# Varying an antibody Fv against ribosomal protein eL31

The target is large ribosomal subunit protein eL31 from the TACK group of archaea: MSEEKEKSKSEEEKAVKAEAKKEIVEERIYTVPLSRAWIMPVTKRAPRAIRILKAFIKRHMKADEGSIVISNEVNEEIWSRGIEKPPRKIRVKAAKDKDGIVTVYLAEGD

The starting binder is an antibody Fv: VH: EVTLKESGPALVKPTQTLTLTCTFSGFSLSERYVSVGWIRQPPGKALEWLANIGRRGIKLYNPSLKNRLTISKDTSKNQVVLTMTNMDPVDTATYYCARIYIVAFDVWGQGTMVTVSS VL: DIQMTQSPSSLSASVGDRVTITCLASEDISNNLAWYQQKPGKAPKLLIYAARFLESGVPSRFSGSGSGTDYTLTISSLQPEDFATYYCQQYAFFPFTFGGGTKVEIK

Structure prediction before any mutation:
Amino acid sequence: MSEEKEKSKSEEEKAVKAEAKKEIVEERIYTVPLSRAWIMPVTKRAPRAIRILKAFIKRHMKADEGSIVISNEVNEEIWSRGIEKPPRKIRVKAAKDKDGIVTVYLAEGD
Amino acid sequence: EVTLKESGPALVKPTQTLTLTCTFSGFSLSERYVSVGWIRQPPGKALEWLANIGRRGIKLYNPSLKNRLTISKDTSKNQVVLTMTNMDPVDTATYYCARIYIVAFDVWGQGTMVTVSS
Amino acid sequence: DIQMTQSPSSLSASVGDRVTITCLASEDISNNLAWYQQKPGKAPKLLIYAARFLESGVPSRFSGSGSGTDYTLTISSLQPEDFATYYCQQYAFFPFTFGGGTKVEIK
Repeated sequence: MSEEKEKSKSEEEKAVKAEAKKEIVEERIYTVPLSRAWIMPVTKRAPRAIRILKAFIKRHMKADEGSIVISNEVNEEIWSRGIEKPPRKIRVKAAKDKDGIVTVYLAEGD
Repeated sequence: EVTLKESGPALVKPTQTLTLTCTFSGFSLSERYVSVGWIRQPPGKALEWLANIGRRGIKLYNPSLKNRLTISKDTSKNQVVLTMTNMDPVDTATYYCARIYIVAFDVWGQGTMVTVSS
Repeated sequence: DIQMTQSPSSLSASVGDRVTITCLASEDISNNLAWYQQKPGKAPKLLIYAARFLESGVPSRFSGSGSGTDYTLTISSLQPEDFATYYCQQYAFFPFTFGGGTKVEIK
């Protein structure tokens, strides 16, 4: 009986440690329009798309601009057709942690 | 434990094509938030990013090496392959493959030195 | 392309010293910055991601700070194993670009 209780407690502690990653306090899915990037000269479109995405997240999640982290998958999506052809929109998952850092992921597996 | 290892020729003649293979273990390119990239470092000089390939098959290349690079993957073999055409002595460098997890290159291979010489 | 300017290019320091390395980006990279340590003959090792967060297993004497275009890596009390070359790297824009490196040497 005490042996099973100690084993159960140990498994519970491992589960808690596995869940004690980043503490997410807010998570939202957005479809962000990026078409305004296409107004720019062709060599500035993908950089503008990134700035539009950051401005959108800053506004909608009330984040400090320096606290927005664009994940590699989002960068890959925006840059995948080169600097001149960013997507017209992008579907993202924005997750804010307890320190106010917002990480922007691709929205997959809804 | 996550590991990556580069393999390929140590010596290449100018104009030849270099093919490097990155073999990795401890993760799969089918996992979310994972990409594999290639970075080179000429002797005594700074690092230069070359290319990335993500789990969705999206390929990104350094524009300064446009049309010389091809990156591909074989997810079932846990391999990523980089091909670089028209090698020149200025391309002499240590070539690294590395994993990106979410944002940064968190695990690197040991690197392979490639010398381009007549 | 985003130019990353590291300073100083080299420095000499003693064990126990506080060391500060600066990285300037040519435009706002919004904390999309990593710091790497590289010892001679070895691959780079990730120290800091998102400008300020320690990678797992990195000693707490390392810290990152800054925002916008200006970023700093600090080693609060230099240890013998910290003599290495340090690189910053931005991942806000493609192509990814690295700083020129800062070599930290024994005084």

The site includes a helical stretch of the target carrying N72, N75, W79 and the acidic E73, E76 and E77. Target P47, I50, R51 and K54 form another helical patch, and strands contribute V69, I70, I101 and Y105.

Binder residues are marked VH or VL and numbered sequentially along each chain; unmarked residues are the target's. All structures and binding effects here are computed, not measured. Each step modifies the working design, the best so far, and is compared with it.

## Step 1: VL E27→R

VL E27, in CDR-L1, forms a salt bridge with target R51. Does arginine here hurt or help binding?

Neither, by prediction. The pose shifts, the arginine only grazes T43, and VL S30 loses its hydrogen bond to K54. The bridge appears dispensable, and the working design stays as it is.

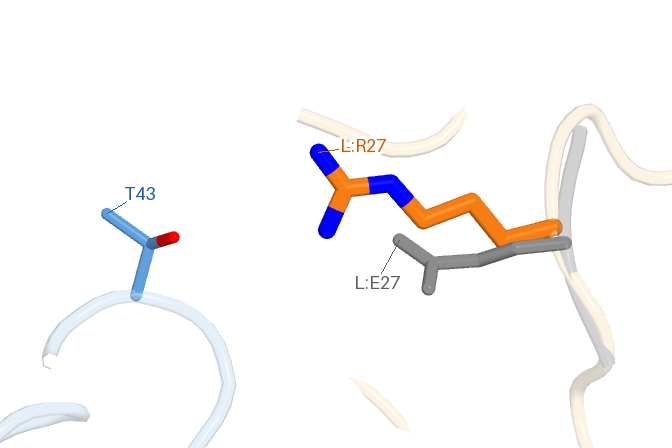
VL E27→R near target T43, with the old binder laid onto the new pose, the old side chain gray, the new one orange and target residues blue. In every panel, a dashed line is a polar contact in that particular model; the text follows the consensus of the predictions, so the two can differ.

## Step 2: VL N31→S and VL R52→K

VL N31 rests against target G66 and hydrogen-bonds to its backbone, while VL R52 lies against I101. Are serine and lysine, respectively, an improvement or a regression?

The pair is predicted to perform on par and is not kept. Serine preserves the backbone bond and lysine only brushes I101, so the lost packing seems to matter little.

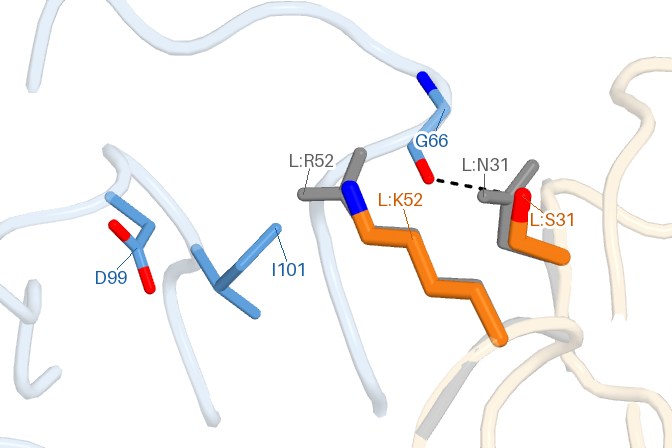
VL N31→S and VL R52→K with target G66, D99 and I101.

## Step 3: VH G54→F

VH G54, in CDR-H2, scarcely reaches target E76. Is phenylalanine predicted to strengthen or weaken binding?

It is predicted to weaken it, and is dropped. The ring settles against E76 and the pose shifts. VH R32 gains a salt bridge to E73, but VH S35 loses hydrogen bonds to N72 and E76, and VH R55 its bridge to E108. A bulky nonpolar group probably suits this acidic patch poorly.

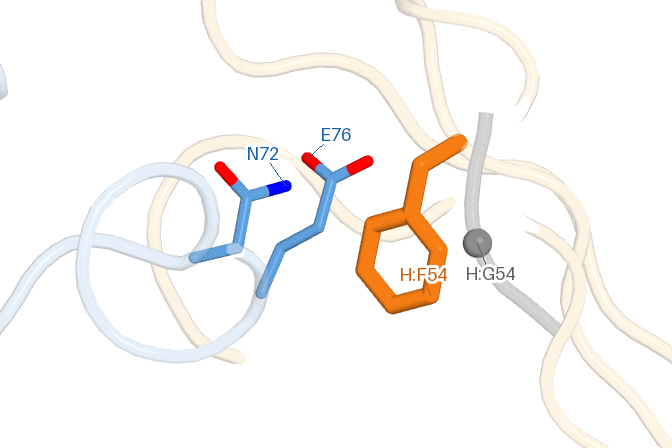
VH G54→F with target N72 and E76.

## Step 4: VL A50→I

VL A50, in CDR-L2, lightly touches target V69. Does isoleucine make the binder stickier?

No, it is modelled as about equally sticky, so alanine stays. Isoleucine does pack against V69, but VH R55 loses its bridge to E108, perhaps offsetting a small hydrophobic gain.

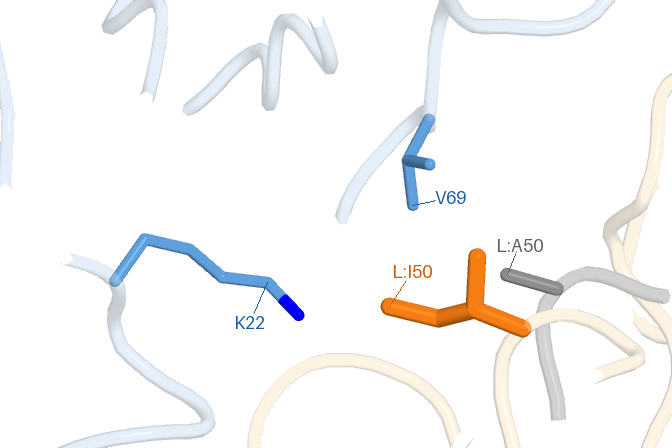
VL A50→I with target K22 and V69.

## Step 5: VH R56→L

VH R56, in CDR-H2, forms salt bridges with target E77 and E108. Does leucine hurt or help?

It is predicted to do neither and is set aside. Leucine gives up both bridges and only skims L106 and D110. Those charge pairs may be worth little more than their interactions with water.

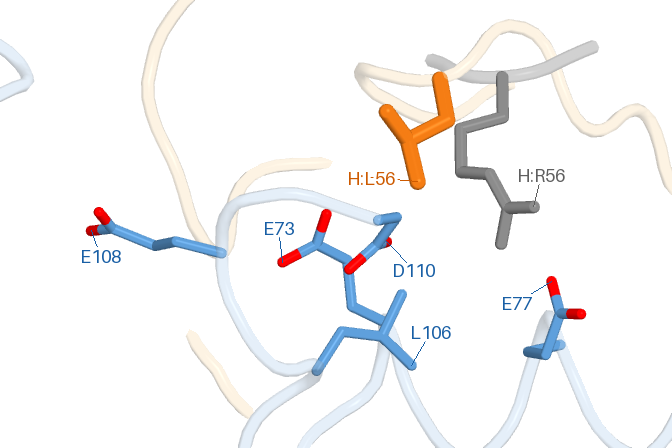
VH R56→L with target E73, E77, L106, E108 and D110.

## Step 6: VL E27→S

Is serine in place of VL E27, the salt-bridge partner of target R51, an improvement or a regression?

Neither; computed binding is on par, and glutamate remains. Serine makes no lasting contact, while VH Y33 gains a hydrogen bond to K93. As with arginine, the result suggests a tolerant position.

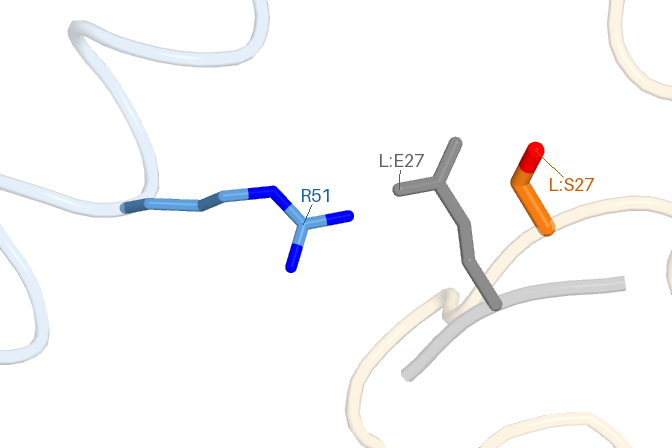
VL E27→S with target R51.

## Step 7: VH R56→G

Glycine removes the side chain with which VH R56 reaches target E77 and E108. Should that strengthen or weaken binding?

Predicted binding stays about the same, and the change is not kept. Glycine holds no stable contact, and in a shifted pose VH R32 replaces VH R55 as the partner of E73. Neighbouring arginines may be able to cover for one another.

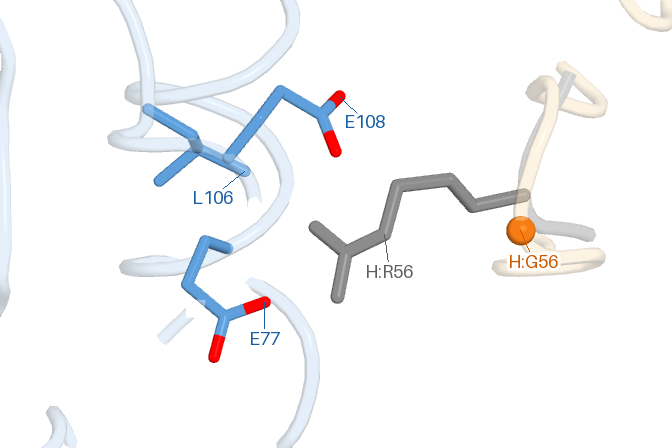
VH R56→G with target E77, L106 and E108.

## Step 8: VH Y33→W and VH N52→E

VH Y33, in CDR-H1, lies against target Y105, and VH N52, in CDR-H2, just reaches E76. Do tryptophan and glutamate make the binder stickier?

No, the model makes it less sticky, and both are dropped. Tryptophan keeps Y105 and adds contacts with E73 and N72, but glutamate puts a negative charge beside E76. Contacts elsewhere with E108, K54 and W79 are lost. Repulsion is a plausible cause, though neither change is tested alone.

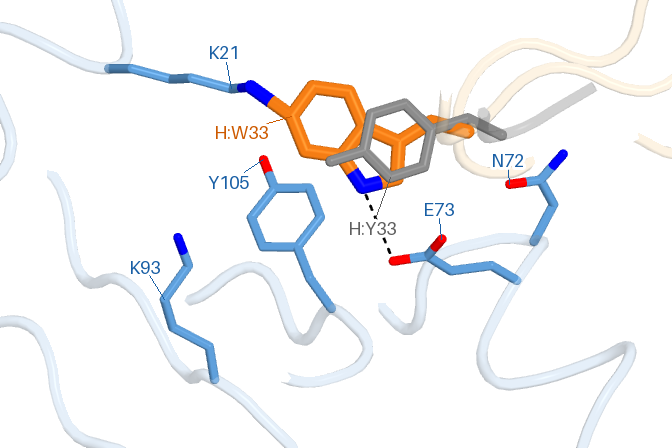
VH Y33→W with target K21, N72, E73, K93 and Y105.

## Step 9: VH G54→R

VH G54 makes only glancing contact with target E76. Does arginine hurt or help?

It helps greatly in the prediction and enters the working design. Arginine lies along E73 and forms salt bridges with E76 and E77. As the pose shifts, VH R32 pairs with E73 and VH N52 bonds to E76, while VH R55 loses its bridges and VH S35 its bond to E76. Since phenylalanine fares poorly here, the gain probably reflects charge complementarity more than filled space.

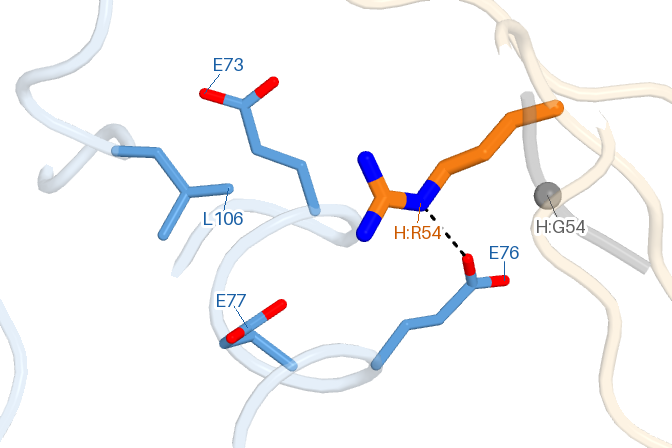
VH G54→R with target E73, E76, E77 and L106.

## Step 10: VH L60→F

VH L60, in CDR-H2, sits against target E76 and W79. Is phenylalanine an improvement or a regression?

Neither, by computation, so leucine stays. The ring keeps both contacts and adds S80, while VH N52 loses its bond to E76. The effects may roughly cancel.

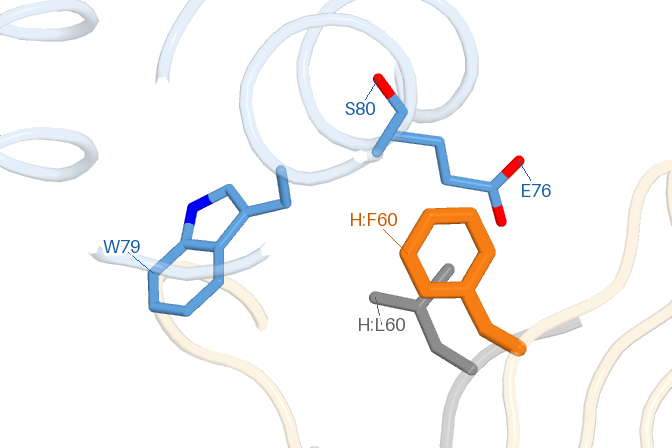
VH L60→F with target E76, W79 and S80.

## Step 11: VL F94→L

VL F94, in CDR-L3, presses against target N75, E76 and W79. Is leucine expected to strengthen or weaken binding?

It is expected to weaken it sharply, and is rejected. Leucine retains only W79, and the pose shifts. The broad aromatic ring likely seats the binder on this helix in a way the smaller side chain cannot.

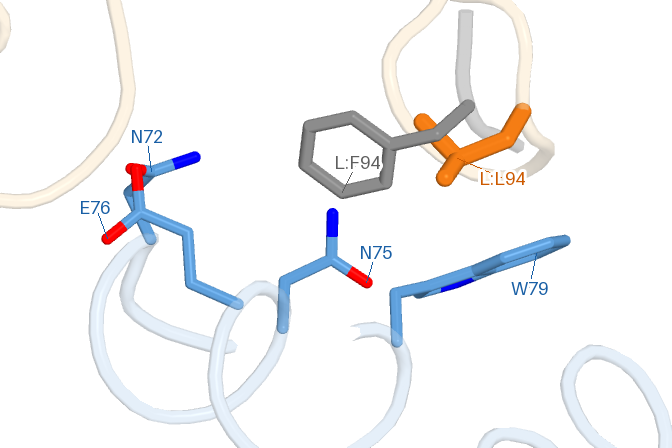
VL F94→L with target N72, N75, E76 and W79.

## Step 12: VH Y33→V

VH Y33 now contacts both target E73 and Y105. Does valine make the binder stickier?

No, predicted stickiness is about equal, and tyrosine remains. Valine loses E73 but still meets Y105, suggesting that a modest hydrophobic contact suffices.

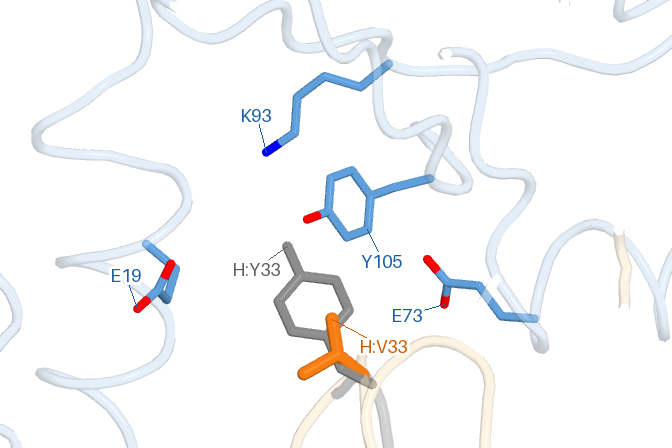
VH Y33→V with target E19, E73, K93 and Y105.

## Step 13: VL N32→F

In the working design, VL N32 of CDR-L1 only brushes target K54. Does phenylalanine hurt or help?

It is predicted to help and is carried forward. The ring nestles against I50 and I70, probably burying nonpolar surface that the small, polar asparagine leaves unused.

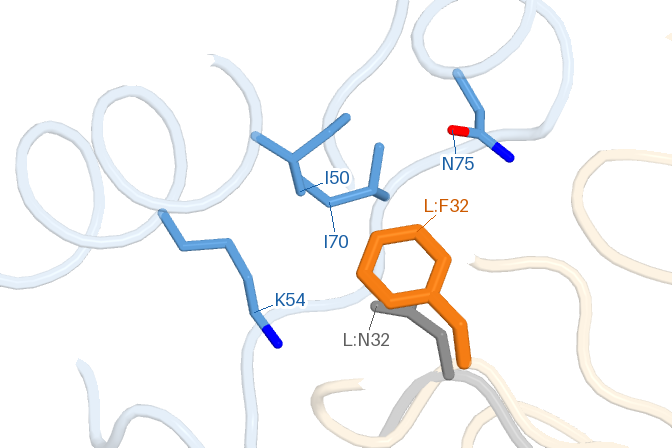
VL N32→F with target I50, K54, I70 and N75.

## Step 14: VH R56→H and VH L60→Y

VH R56 now has no persistent target contact, and VH L60 leans on E76. Are histidine and tyrosine an improvement or a regression?

They are a large predicted regression and are discarded. Histidine finds no partner, and tyrosine still meets E76. Elsewhere VH S35 and VH I100 lose N72, and VH N52 loses its bond to E76, while VL gains contacts. These shifts do not clearly explain so large a drop, and neither change can be singled out.

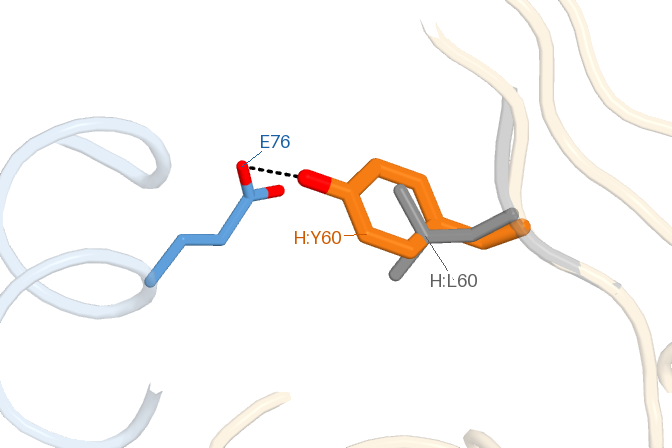
VH L60→Y with target E76, the old binder laid onto the new pose.

## Step 15: VH R54→K

VH R54 lies along target E73 and bridges to E76 and E77. Is lysine predicted to strengthen or weaken binding?

It is predicted to weaken it greatly, so arginine stays. Lysine keeps only the E76 bridge. VH S35 and VH N52 lose hydrogen bonds, and VL F94 loses N75. Positive charge alone seems insufficient; arginine's longer reach and flat guanidinium group probably engage more of the acidic cluster.

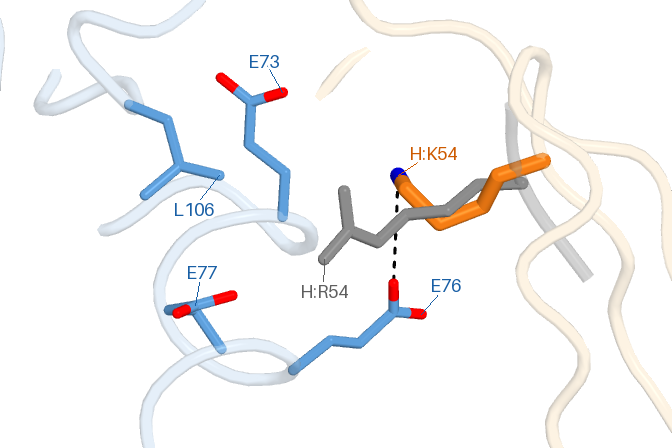
VH R54→K with target E73, E76, E77 and L106.

## Step 16: VL A92→M and VL F93→Y

In CDR-L3, the backbone of VL A92 hydrogen-bonds to target W79, and VL F93 rests on P47 and W79. Do methionine and tyrosine make the binder stickier?

Yes, it is modelled as stickier, and both join the working design. The old contacts persist, methionine adds packing against P47, I50 and R51, and tyrosine hydrogen-bonds to R51, as does the backbone of VL D28. Fuller coverage of this patch is the likely reason, though the credit cannot be divided.

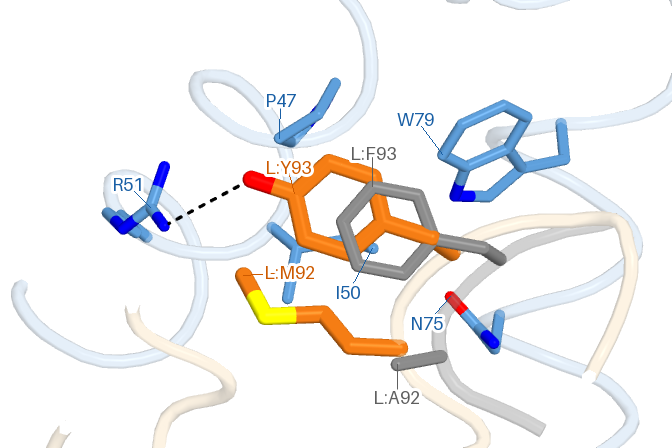
VL A92→M and VL F93→Y with target P47, I50, R51, N75 and W79.

## Step 17: VH L60→K

VH L60 rests against target E76. Does lysine hurt or help?

Neither, in the prediction, and leucine stays. Lysine keeps that contact and bonds to the backbone of W79, while VL D28 gains a salt bridge to R51. These gains may offset the loss of the VH S35 and VH N52 hydrogen bonds and of the bridge from VH R54 to E77.

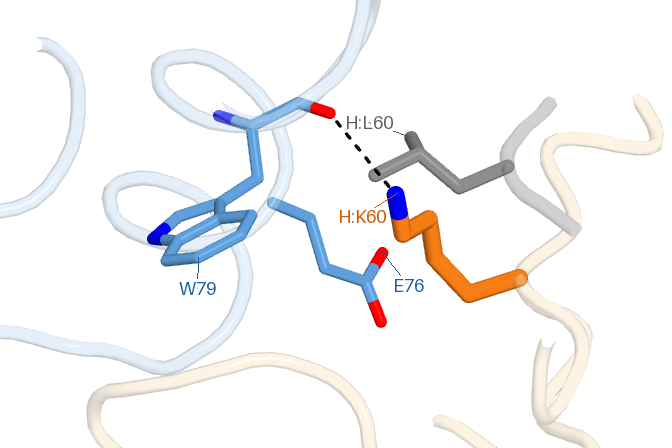
VH L60→K with target E76 and W79.

## Which design comes out best?

The best design carries VH G54→R, VL N32→F, VL A92→M and VL F93→Y. It is predicted to bind far better than the start, and its interface is modelled with confidence.

Its sequence is: VH: EVTLKESGPALVKPTQTLTLTCTFSGFSLSERYVSVGWIRQPPGKALEWLANIRRRGIKLYNPSLKNRLTISKDTSKNQVVLTMTNMDPVDTATYYCARIYIVAFDVWGQGTMVTVSS VL: DIQMTQSPSSLSASVGDRVTITCLASEDISNFLAWYQQKPGKAPKLLIYAARFLESGVPSRFSGSGSGTDYTLTISSLQPEDFATYYCQQYMYFPFTFGGGTKVEIK

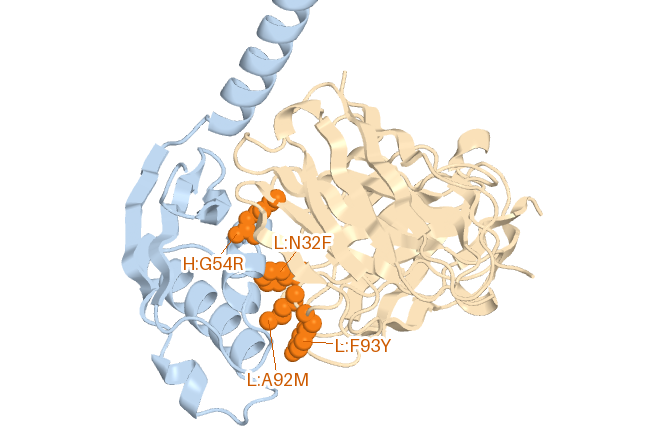
The final complex, with the target pale blue, the binder pale orange and side chains that differ from the start as orange spheres.

## What does this target want from a binder?

The predictions favor arginine at VH 54, spanning target E73, E76 and E77, and phenylalanine at VL 94, covering N75, E76 and W79. They also favor an aromatic ring at VL 32 against I50 and I70, and methionine with tyrosine at VL 92 and VL 93 around P47 and R51. In CDR-H3, VH I100 and VH I102 contact N72 in both the starting and final models, though no step varies them.

There appears to be latitude at VL 27, VL 31, VL 50, VL 52 and VH 33, and for the single changes tried at VH 56 and VH 60. A salt bridge or an extra contact is therefore no guarantee of better predicted binding.

The predictions argue against phenylalanine or lysine at VH 54 and leucine at VL 94. They also disfavor two combinations: VH R56→H with VH L60→Y, and VH Y33→W with VH N52→E, which sets an acid beside target E76.